The target is thioredoxin from Rubinisphaera brasiliensis.

Target sequence: MAVKHANDSTFSQAVLQSNVPVLVDFHADWCPPCRMMDSTVNEIADELGPNADVVKVNVDDAQETAASYGIRSIPTFAVVHNGQVQTQLTGVVPKDQLLTELQRFTTM

Starting minibinder sequence: SNIDELVVKIMMEMGASSEELAEKFAKMDEEDIRATLKEYLAAFREEVEEVLDEDDDDDDDEERIEEVFEEIVEQIMKYFLWIARRA

Structure prediction before any mutation:
């Protein structure tokens, strides 16, 4: 599954209205630890396929969204299920931890 | 496994939490921040050269090494100032 992108105008459709759990990656282009996580995020998307979505949100393009979710450092990962944030994790996070949190809500 | 991994390693070895370092930099002029980071990063020159050698190109050129240092300084400064603005 390809990683999706959202901004302030598309966040609700891509994340809140999703029929599967969503891993949201709040990031910025100038953020080295964010870029360090790119391969991990891509692997998660590939491994879960249609059972989850992975959505990247660039905080420079989604300032209202980042503010509304209290994003104070990046990268920040949020697991969203049925339009509700279930978990937020900040910094460089191990793949297994992200998978564990996201898989709590998959139908598999 | 490139410059980004090196930058993250350097930030961790600076020894302060992101918030603590952001507070220090928020009280400094950018010129002073750059000077501080350049002094700090001088200790990492050998590691920068190792990363560039892995690419097996003109990477150990003095000009290229200096460009990488300037890129690292700018990225670290921008990262911590962004955090400070949101604190």
């Amino acid at each position: 599954m390809a990683v999706k992108h959202a901004n302030d105008s598309t966040f609700s459709q891509a994340v809140l209205q999703s029929n599967v759990p969503v891993l949201v990656d709040f990031h910025a282009d100038w953020c080295p630890p964010c870029r360090m996580m790119d391969s991990t995020v891509n692997e998660i998307a590939d491994e879960l396929g249609p059972n989850a979505d992975v959505v990247k949100v660039n905080v420079d393009d989604a300032q209202e969204t980042a503010a509304s979710y209290g994003i104070r450092s990046i990268p920040t990962f949020a697991v969203v299920h049925n339009g509700q944030v279930q978990t937020q994790l900040t910094g460089v996070v191990p793949k297994d931890q992200l998978l564990t949190e996201l898989q709590r809500f998959t139908t598999m | 496994s490139n410059i980004d991994e090196l930058v993250v390693k350097i930030m961790m070895e600076m020894g302060a939490s992101s918030e603590e370092l952001a507070e220090k930099f928020a009280k400094m002029d950018e010129e002073d921040i750059r000077a501080t980071l350049k002094e700090y990063l001088a200790a990492f020159r050998e590691e920068v050269e190792e990363v560039l050698d892995e690419d097996d190109d003109d990477d150990d050129d003095e000009e290229r090494i200096e460009e990488v240092f300037e890129e690292i300084v700018e990225q670290i400064m921008k990262y911590f100032l962004w955090i400070a603005r949101r604190a």

All structures here are computer models, and the effects on binding are predicted from them rather than measured.

## Both ends of the chain

What do Asp4→Glu and Val7→Ala in the binder's helix 1 do alongside Arg86→Tyr in helix 4? Together they are expected to reduce affinity, so the starting design remains the parent sequence. Neither design can be placed reliably on the target, which leaves no contacts to explain the difference.

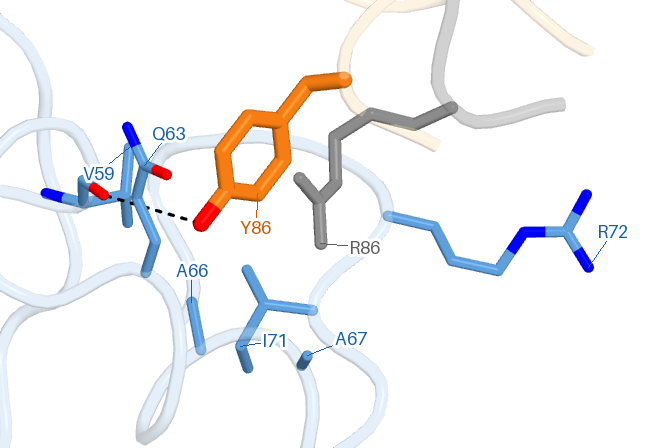
Arg86→Tyr with target residues including Ile71 and Arg72, with the old side chain in gray, the new one in orange and the target's residues in blue. In every panel, a dashed line is a polar contact in that particular model; only those that persist from model to model count as bonds in the text.

## Conservative swaps

Does the binder respond to Asp56→Glu in a loop, with Lys78→Arg and Tyr79→Phe in helix 4? Predicted affinity is essentially unchanged, and the parent sequence stays. Each mutation preserves charge or aromatic character, and the binder's position on the target is still uncertain.

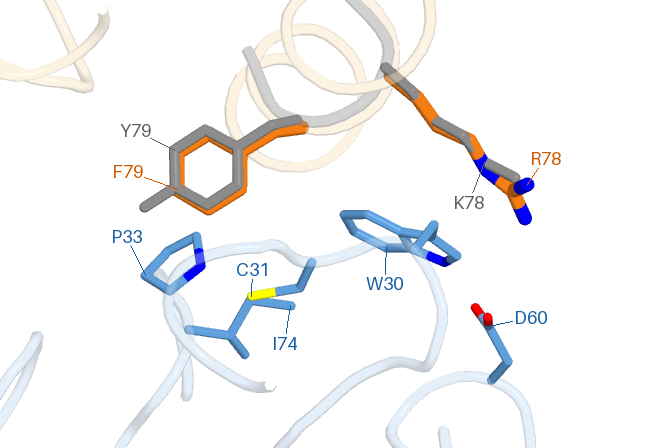
Tyr79→Phe and Lys78→Arg with the target's Trp30, Cys31, Pro33, Asp60 and Ile74.

## Lysine at position 86

What about Arg86→Lys alone? The calculation is indifferent to it, and it is not kept. One long, positive side chain replaces another at the end of helix 4, and no clear binding arrangement emerges.

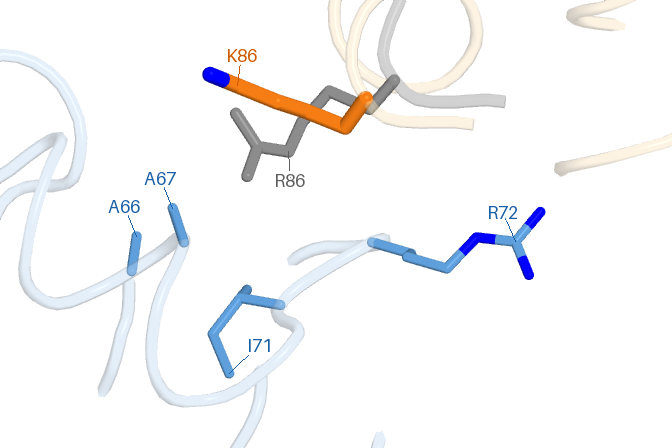
Arg86→Lys with the target's Ala66, Ala67, Ile71 and Arg72.

## Helices 3 and 4

How does Asp55→Glu in helix 3 fare with Lys78→Arg and Arg86→Asn in helix 4? This variant is expected to enhance affinity, and it becomes the parent sequence.

The binder now takes up a well-defined position. Its Arg78 lies against the target's Trp30 and forms a salt bridge with the target's Asp60, a good setting for arginine's flat, positive tip. Binder Asn86 only grazes target Ile71 and Arg72, and Glu55 makes no consistent contact. Arg78 looks important, but it brought no gain in the earlier variant with Glu56 and Phe79, so the credit belongs to the combination.

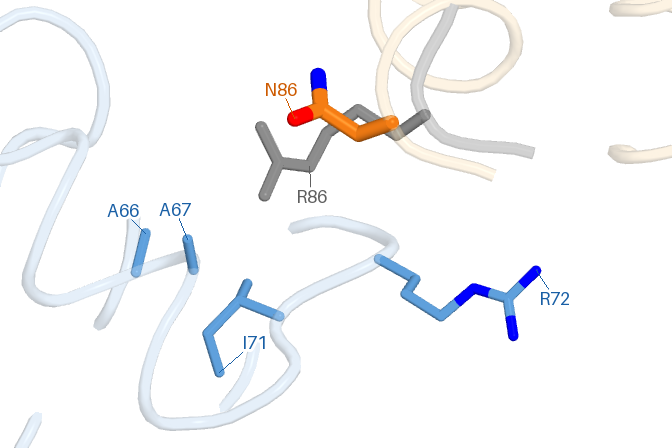
Arg86→Asn with the target's Ala66, Ala67, Ile71 and Arg72.

## Positions 4 and 11

What happens when helix 1 takes Asp4→Ala and Met11→Phe? The calculation disfavors the pair. In the parent sequence, Asp4 rests against the target's Arg35 and forms a salt bridge with it, while Met11 brushes the target's Pro33. The variant has no dependable placement. Alanine cannot pair with a positive charge, which is a plausible cause, though the bulkier phenylalanine may contribute.

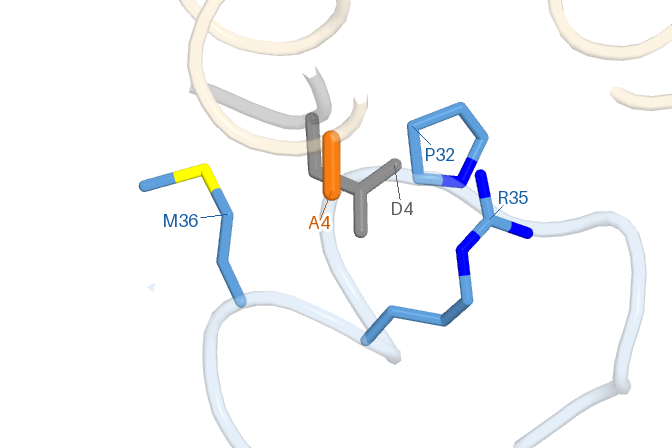
Asp4→Ala, overlaid on the parent's pose, with the target's Pro32, Arg35 and Met36.

## Positions 7, 78 and 85

How do Val7→Leu, Arg78→Asn and Arg85→His affect the binder? They are expected to reduce affinity sharply, and the binding arrangement becomes uncertain. In the parent sequence, Val7 sits against target Pro32, and Arg85 only skims target Gln63. Asparagine at 78 lacks the reach and charge that arginine brings to target Trp30 and Asp60, and leucine may crowd the proline.

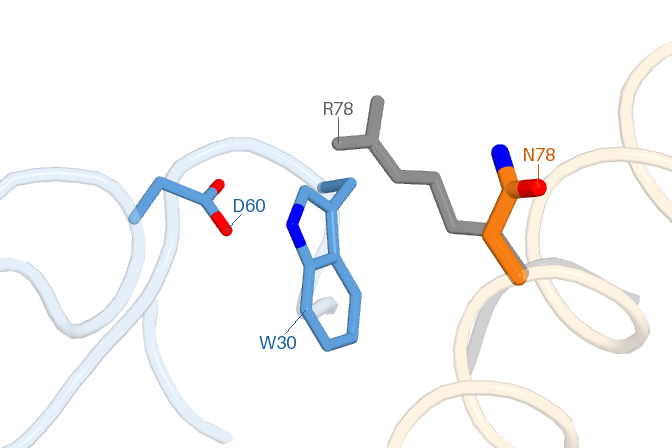
Arg78→Asn with the target's Trp30 and Asp60.

## Aromatics at positions 4 and 75

What comes of Asp4→Phe, Gln75→Trp and Ile83→Glu? The variant is disfavored, and the model cannot settle on where it sits. In the parent sequence, Gln75 on helix 4 leans on target Pro32 and hydrogen bonds to target Arg35, while Ile83 lightly touches target Arg72. Large rings replace both Asp4 and Gln75, probably depriving Arg35 of its polar partners on the binder.

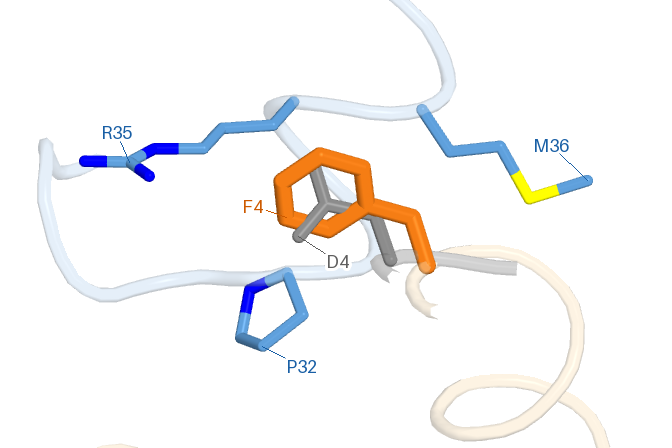
Asp4→Phe with the target's Pro32, Arg35 and Met36.

## Moving a tryptophan

What if the binder gains one tryptophan through Asp4→Trp and gives up another through Trp82→Val? Predicted affinity falls steeply, with no reliable placement. Trp82 on helix 4 of the parent sequence nestles among the target's Trp30, Val59, Ile71, Arg72, Ser73 and Ile74. Valine is likely too small to cover that largely nonpolar patch. The Asp4 charge disappears too, so the loss cannot be assigned to either mutation alone.

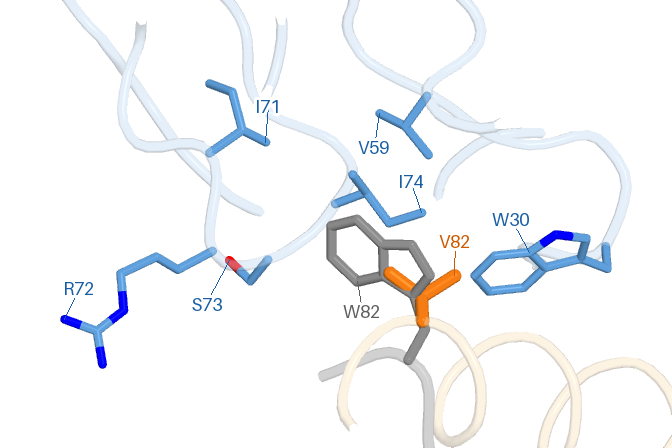
Trp82→Val, overlaid on the parent's pose, with the target's Trp30, Val59 and Ile71 through Ile74.

## Moving an aspartate

How does the binder fare with Asp60→Ala in a loop and Gln75→Asp in helix 4? The calculation strongly favors this variant, and both mutations join the parent sequence.

Binder Asp75 forms a salt bridge with target Arg35 where glutamine offered a hydrogen bond, and it meets target Trp30 as well as Pro32. Elsewhere, binder Met11 gains contact with Pro32, while binder Tyr79 loses a hydrogen bond to the backbone of target Ile74. The binder's own residue 60 makes no lasting target contact in either form, so the new charge pair is the likelier explanation, although it is not tested separately.

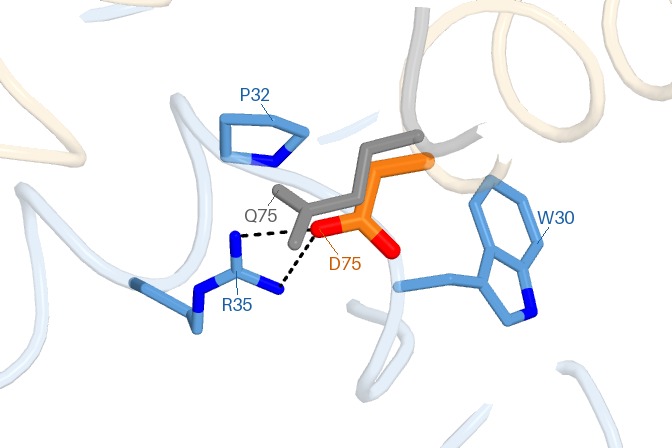
Gln75→Asp with the target's Trp30, Pro32 and Arg35.

## A ring and a charge reversal

What is the effect of Met11→Phe with Arg78→Glu? A large reduction in affinity is expected. Binder Glu78 still lies against target Trp30, but the salt bridge to target Asp60 is gone, and the two acids may repel each other. Binder Phe11 reaches Trp30 in addition to the target's Pro32 and Pro33, which methionine already touched.

The wider interface shifts as well. Binder Met12 meets target Pro33 and binder Glu19 pairs with target Arg72, but Asp4 lets go of target Arg35 and Tyr79 leaves target Cys31. The added contacts apparently cannot make up for those lost.

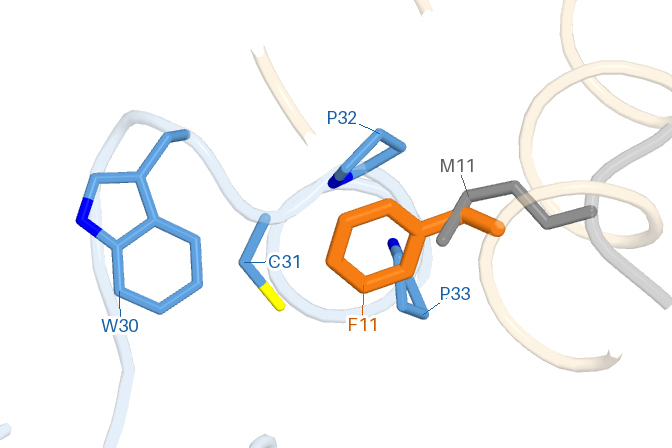
Met11→Phe with the target's Trp30, Cys31, Pro32 and Pro33.

## Positions 8 and 75

Where do Val8→Arg and Asp75→Glu take the design? They are heavily disfavored, and the binder no longer has a well-defined position. Val8 in helix 1 of the parent sequence fits against the target's Pro32, Pro33 and Met36, a nonpolar surface that probably suits a long, charged arginine poorly. Glutamate keeps the charge that pairs with target Arg35, but its extra length may also matter.

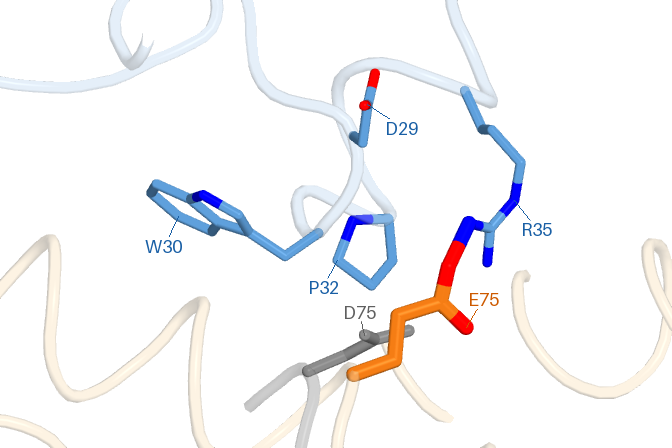
Asp75→Glu with the target's Asp29, Trp30, Pro32 and Arg35.

## Shorter side chains

What follows from Glu5→Asp, Arg78→Gln and Tyr79→Thr? Affinity is expected to drop a long way, and the variant cannot be placed with confidence. In the parent sequence, Glu5 rests on target Met36, and Tyr79 covers target Trp30, Cys31 and Pro33. Threonine offers much less surface than that ring, and glutamine cannot form the salt bridge to target Asp60. Both are plausible contributors.

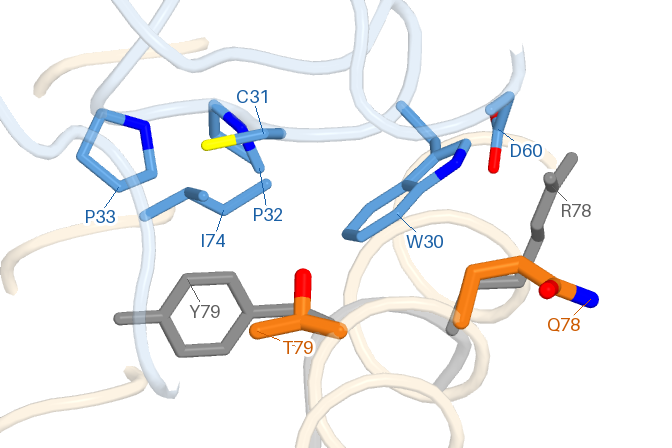
Tyr79→Thr and Arg78→Gln with the target's Trp30 through Pro33, Asp60 and Ile74.

## Neighbors in helix 1

How does the calculation treat Asp4→Glu with Glu5→Tyr? It strongly disfavors them. Yet binder Glu4 keeps the packing and salt bridge with target Arg35, and Tyr5 lies against target Met36 as glutamate did. The contacts do not explain this loss.

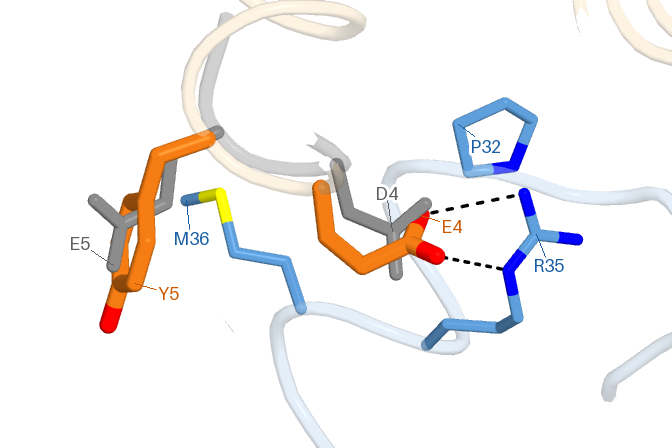
Asp4→Glu and Glu5→Tyr with the target's Pro32, Arg35 and Met36.

## Positions 11, 78 and 83

What do Met11→Asn, Arg78→Pro and Ile83→Leu do together? They are expected to reduce affinity greatly, leaving no clear binding arrangement. Proline removes the charge that pairs with target Asp60 and may distort helix 4, since it lacks a backbone hydrogen bond donor. Polar asparagine seems a poor substitute for methionine against target Pro32 and Pro33. Binder Ile83 only brushes target Arg72 and Ser73, so its replacement may matter less.

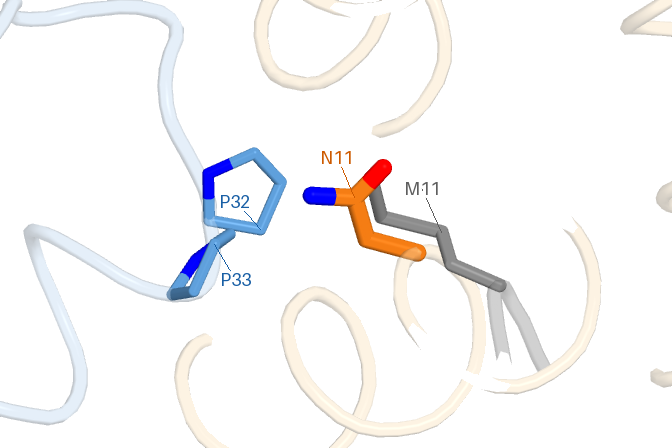
Met11→Asn, overlaid on the parent's pose, with the target's Pro32 and Pro33.

## Trimming positions 5 and 83

Do Glu5→Ala and Ile83→Val make a difference? Yes, the variant is disfavored. Binder Ala5 still meets target Met36, and Val83 keeps a glancing contact with target Arg72, though not Ser73. Meanwhile, binder Met11 and Tyr79 lose their packing with target Pro32 and Pro33, respectively, suggesting a looser fit over the prolines.

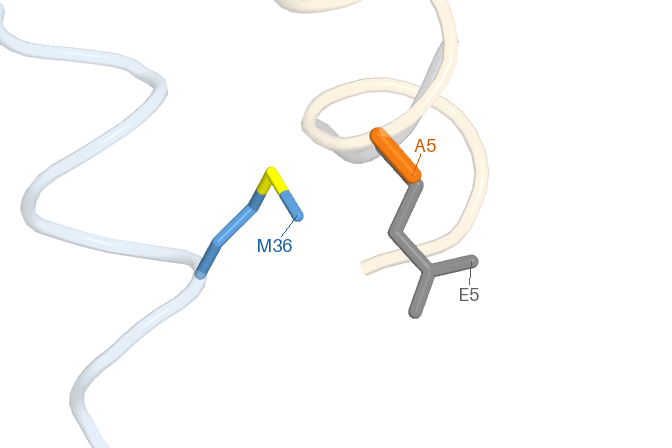
Glu5→Ala with the target's Met36.

## The C-terminus

What does Ala87→Gln do, just beyond helix 4? It is expected to enhance affinity and is carried into the parent sequence. Alanine hardly reaches the target's Arg72, whereas the longer glutamine, whose amide is a good acceptor, hydrogen bonds to it. As the only mutation, it earns the credit, and the new bond is the likely reason.

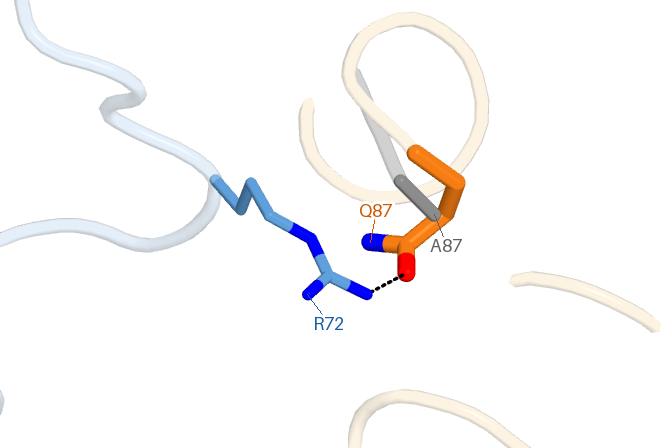
Ala87→Gln with the target's Arg72.

## Glutamate at position 75

How does Asp75→Glu behave on its own? It is expected to reduce affinity, so aspartate stays. Binder Glu75 retains the contacts with target Trp30 and Pro32 and the salt bridge to target Arg35, but binder Met11 loses touch with Pro32. The extra methylene group may nudge the binder out of its closest fit.

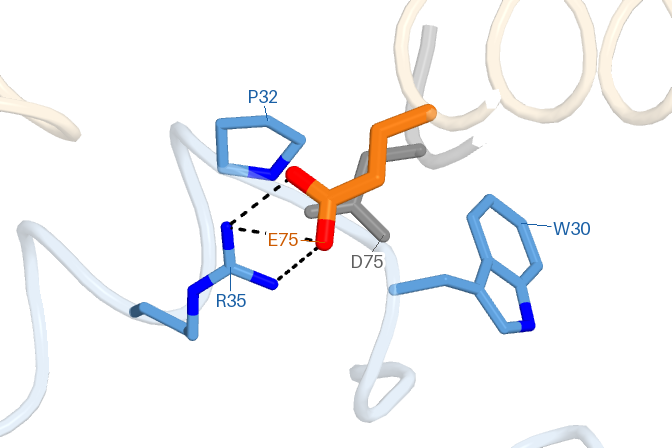
Asp75→Glu with the target's Trp30, Pro32 and Arg35.

## What this target wants

The best design carries Asp55→Glu, Asp60→Ala, Gln75→Asp, Lys78→Arg, Arg86→Asn and Ala87→Gln, and the calculation favors it far above the start.

Final sequence: SNIDELVVKIMMEMGASSEELAEKFAKMDEEDIRATLKEYLAAFREEVEEVLDEEDDDDADEERIEEVFEEIVEDIMRYFLWIARNQ

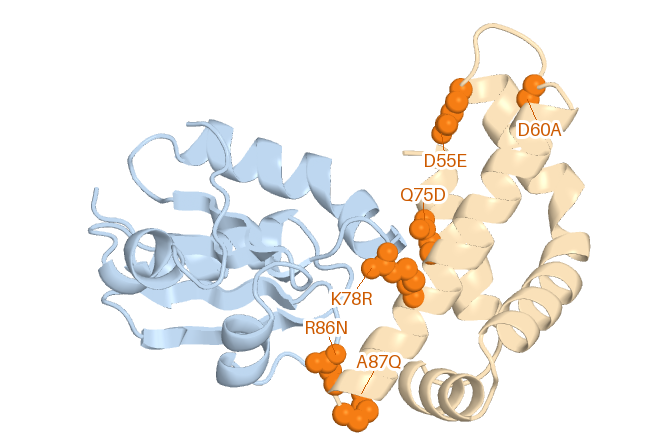
The final complex, with the target in pale blue, the binder in pale orange and side chains that differ from the start as orange spheres.

The predictions favor a binder that covers the target's stretch from Trp30 to Met36 with nonpolar surface. Helix 1 supplies Val7, Val8 and Met11 around the target's prolines, with Glu5 against Met36. Helix 4 supplies the aromatic rings of Tyr79, over target Trp30, Cys31 and Pro33, and Trp82, between target Trp30, Val59 and the loop from Ile71 to Ile74.

Around that core, they favor complementary polar groups: short acids at binder positions 4 and 75 for target Arg35, arginine at 78 for target Trp30 and Asp60, and glutamine at 87 for target Arg72.

Variants that remove those charges, shrink the aromatics or put polar side chains at 8 or 11 are disfavored, although these mutations all come in combinations. The cleanest predicted preferences are for glutamine over alanine at 87 and for aspartate over glutamate at 75, where length appears to matter even when the charge is preserved.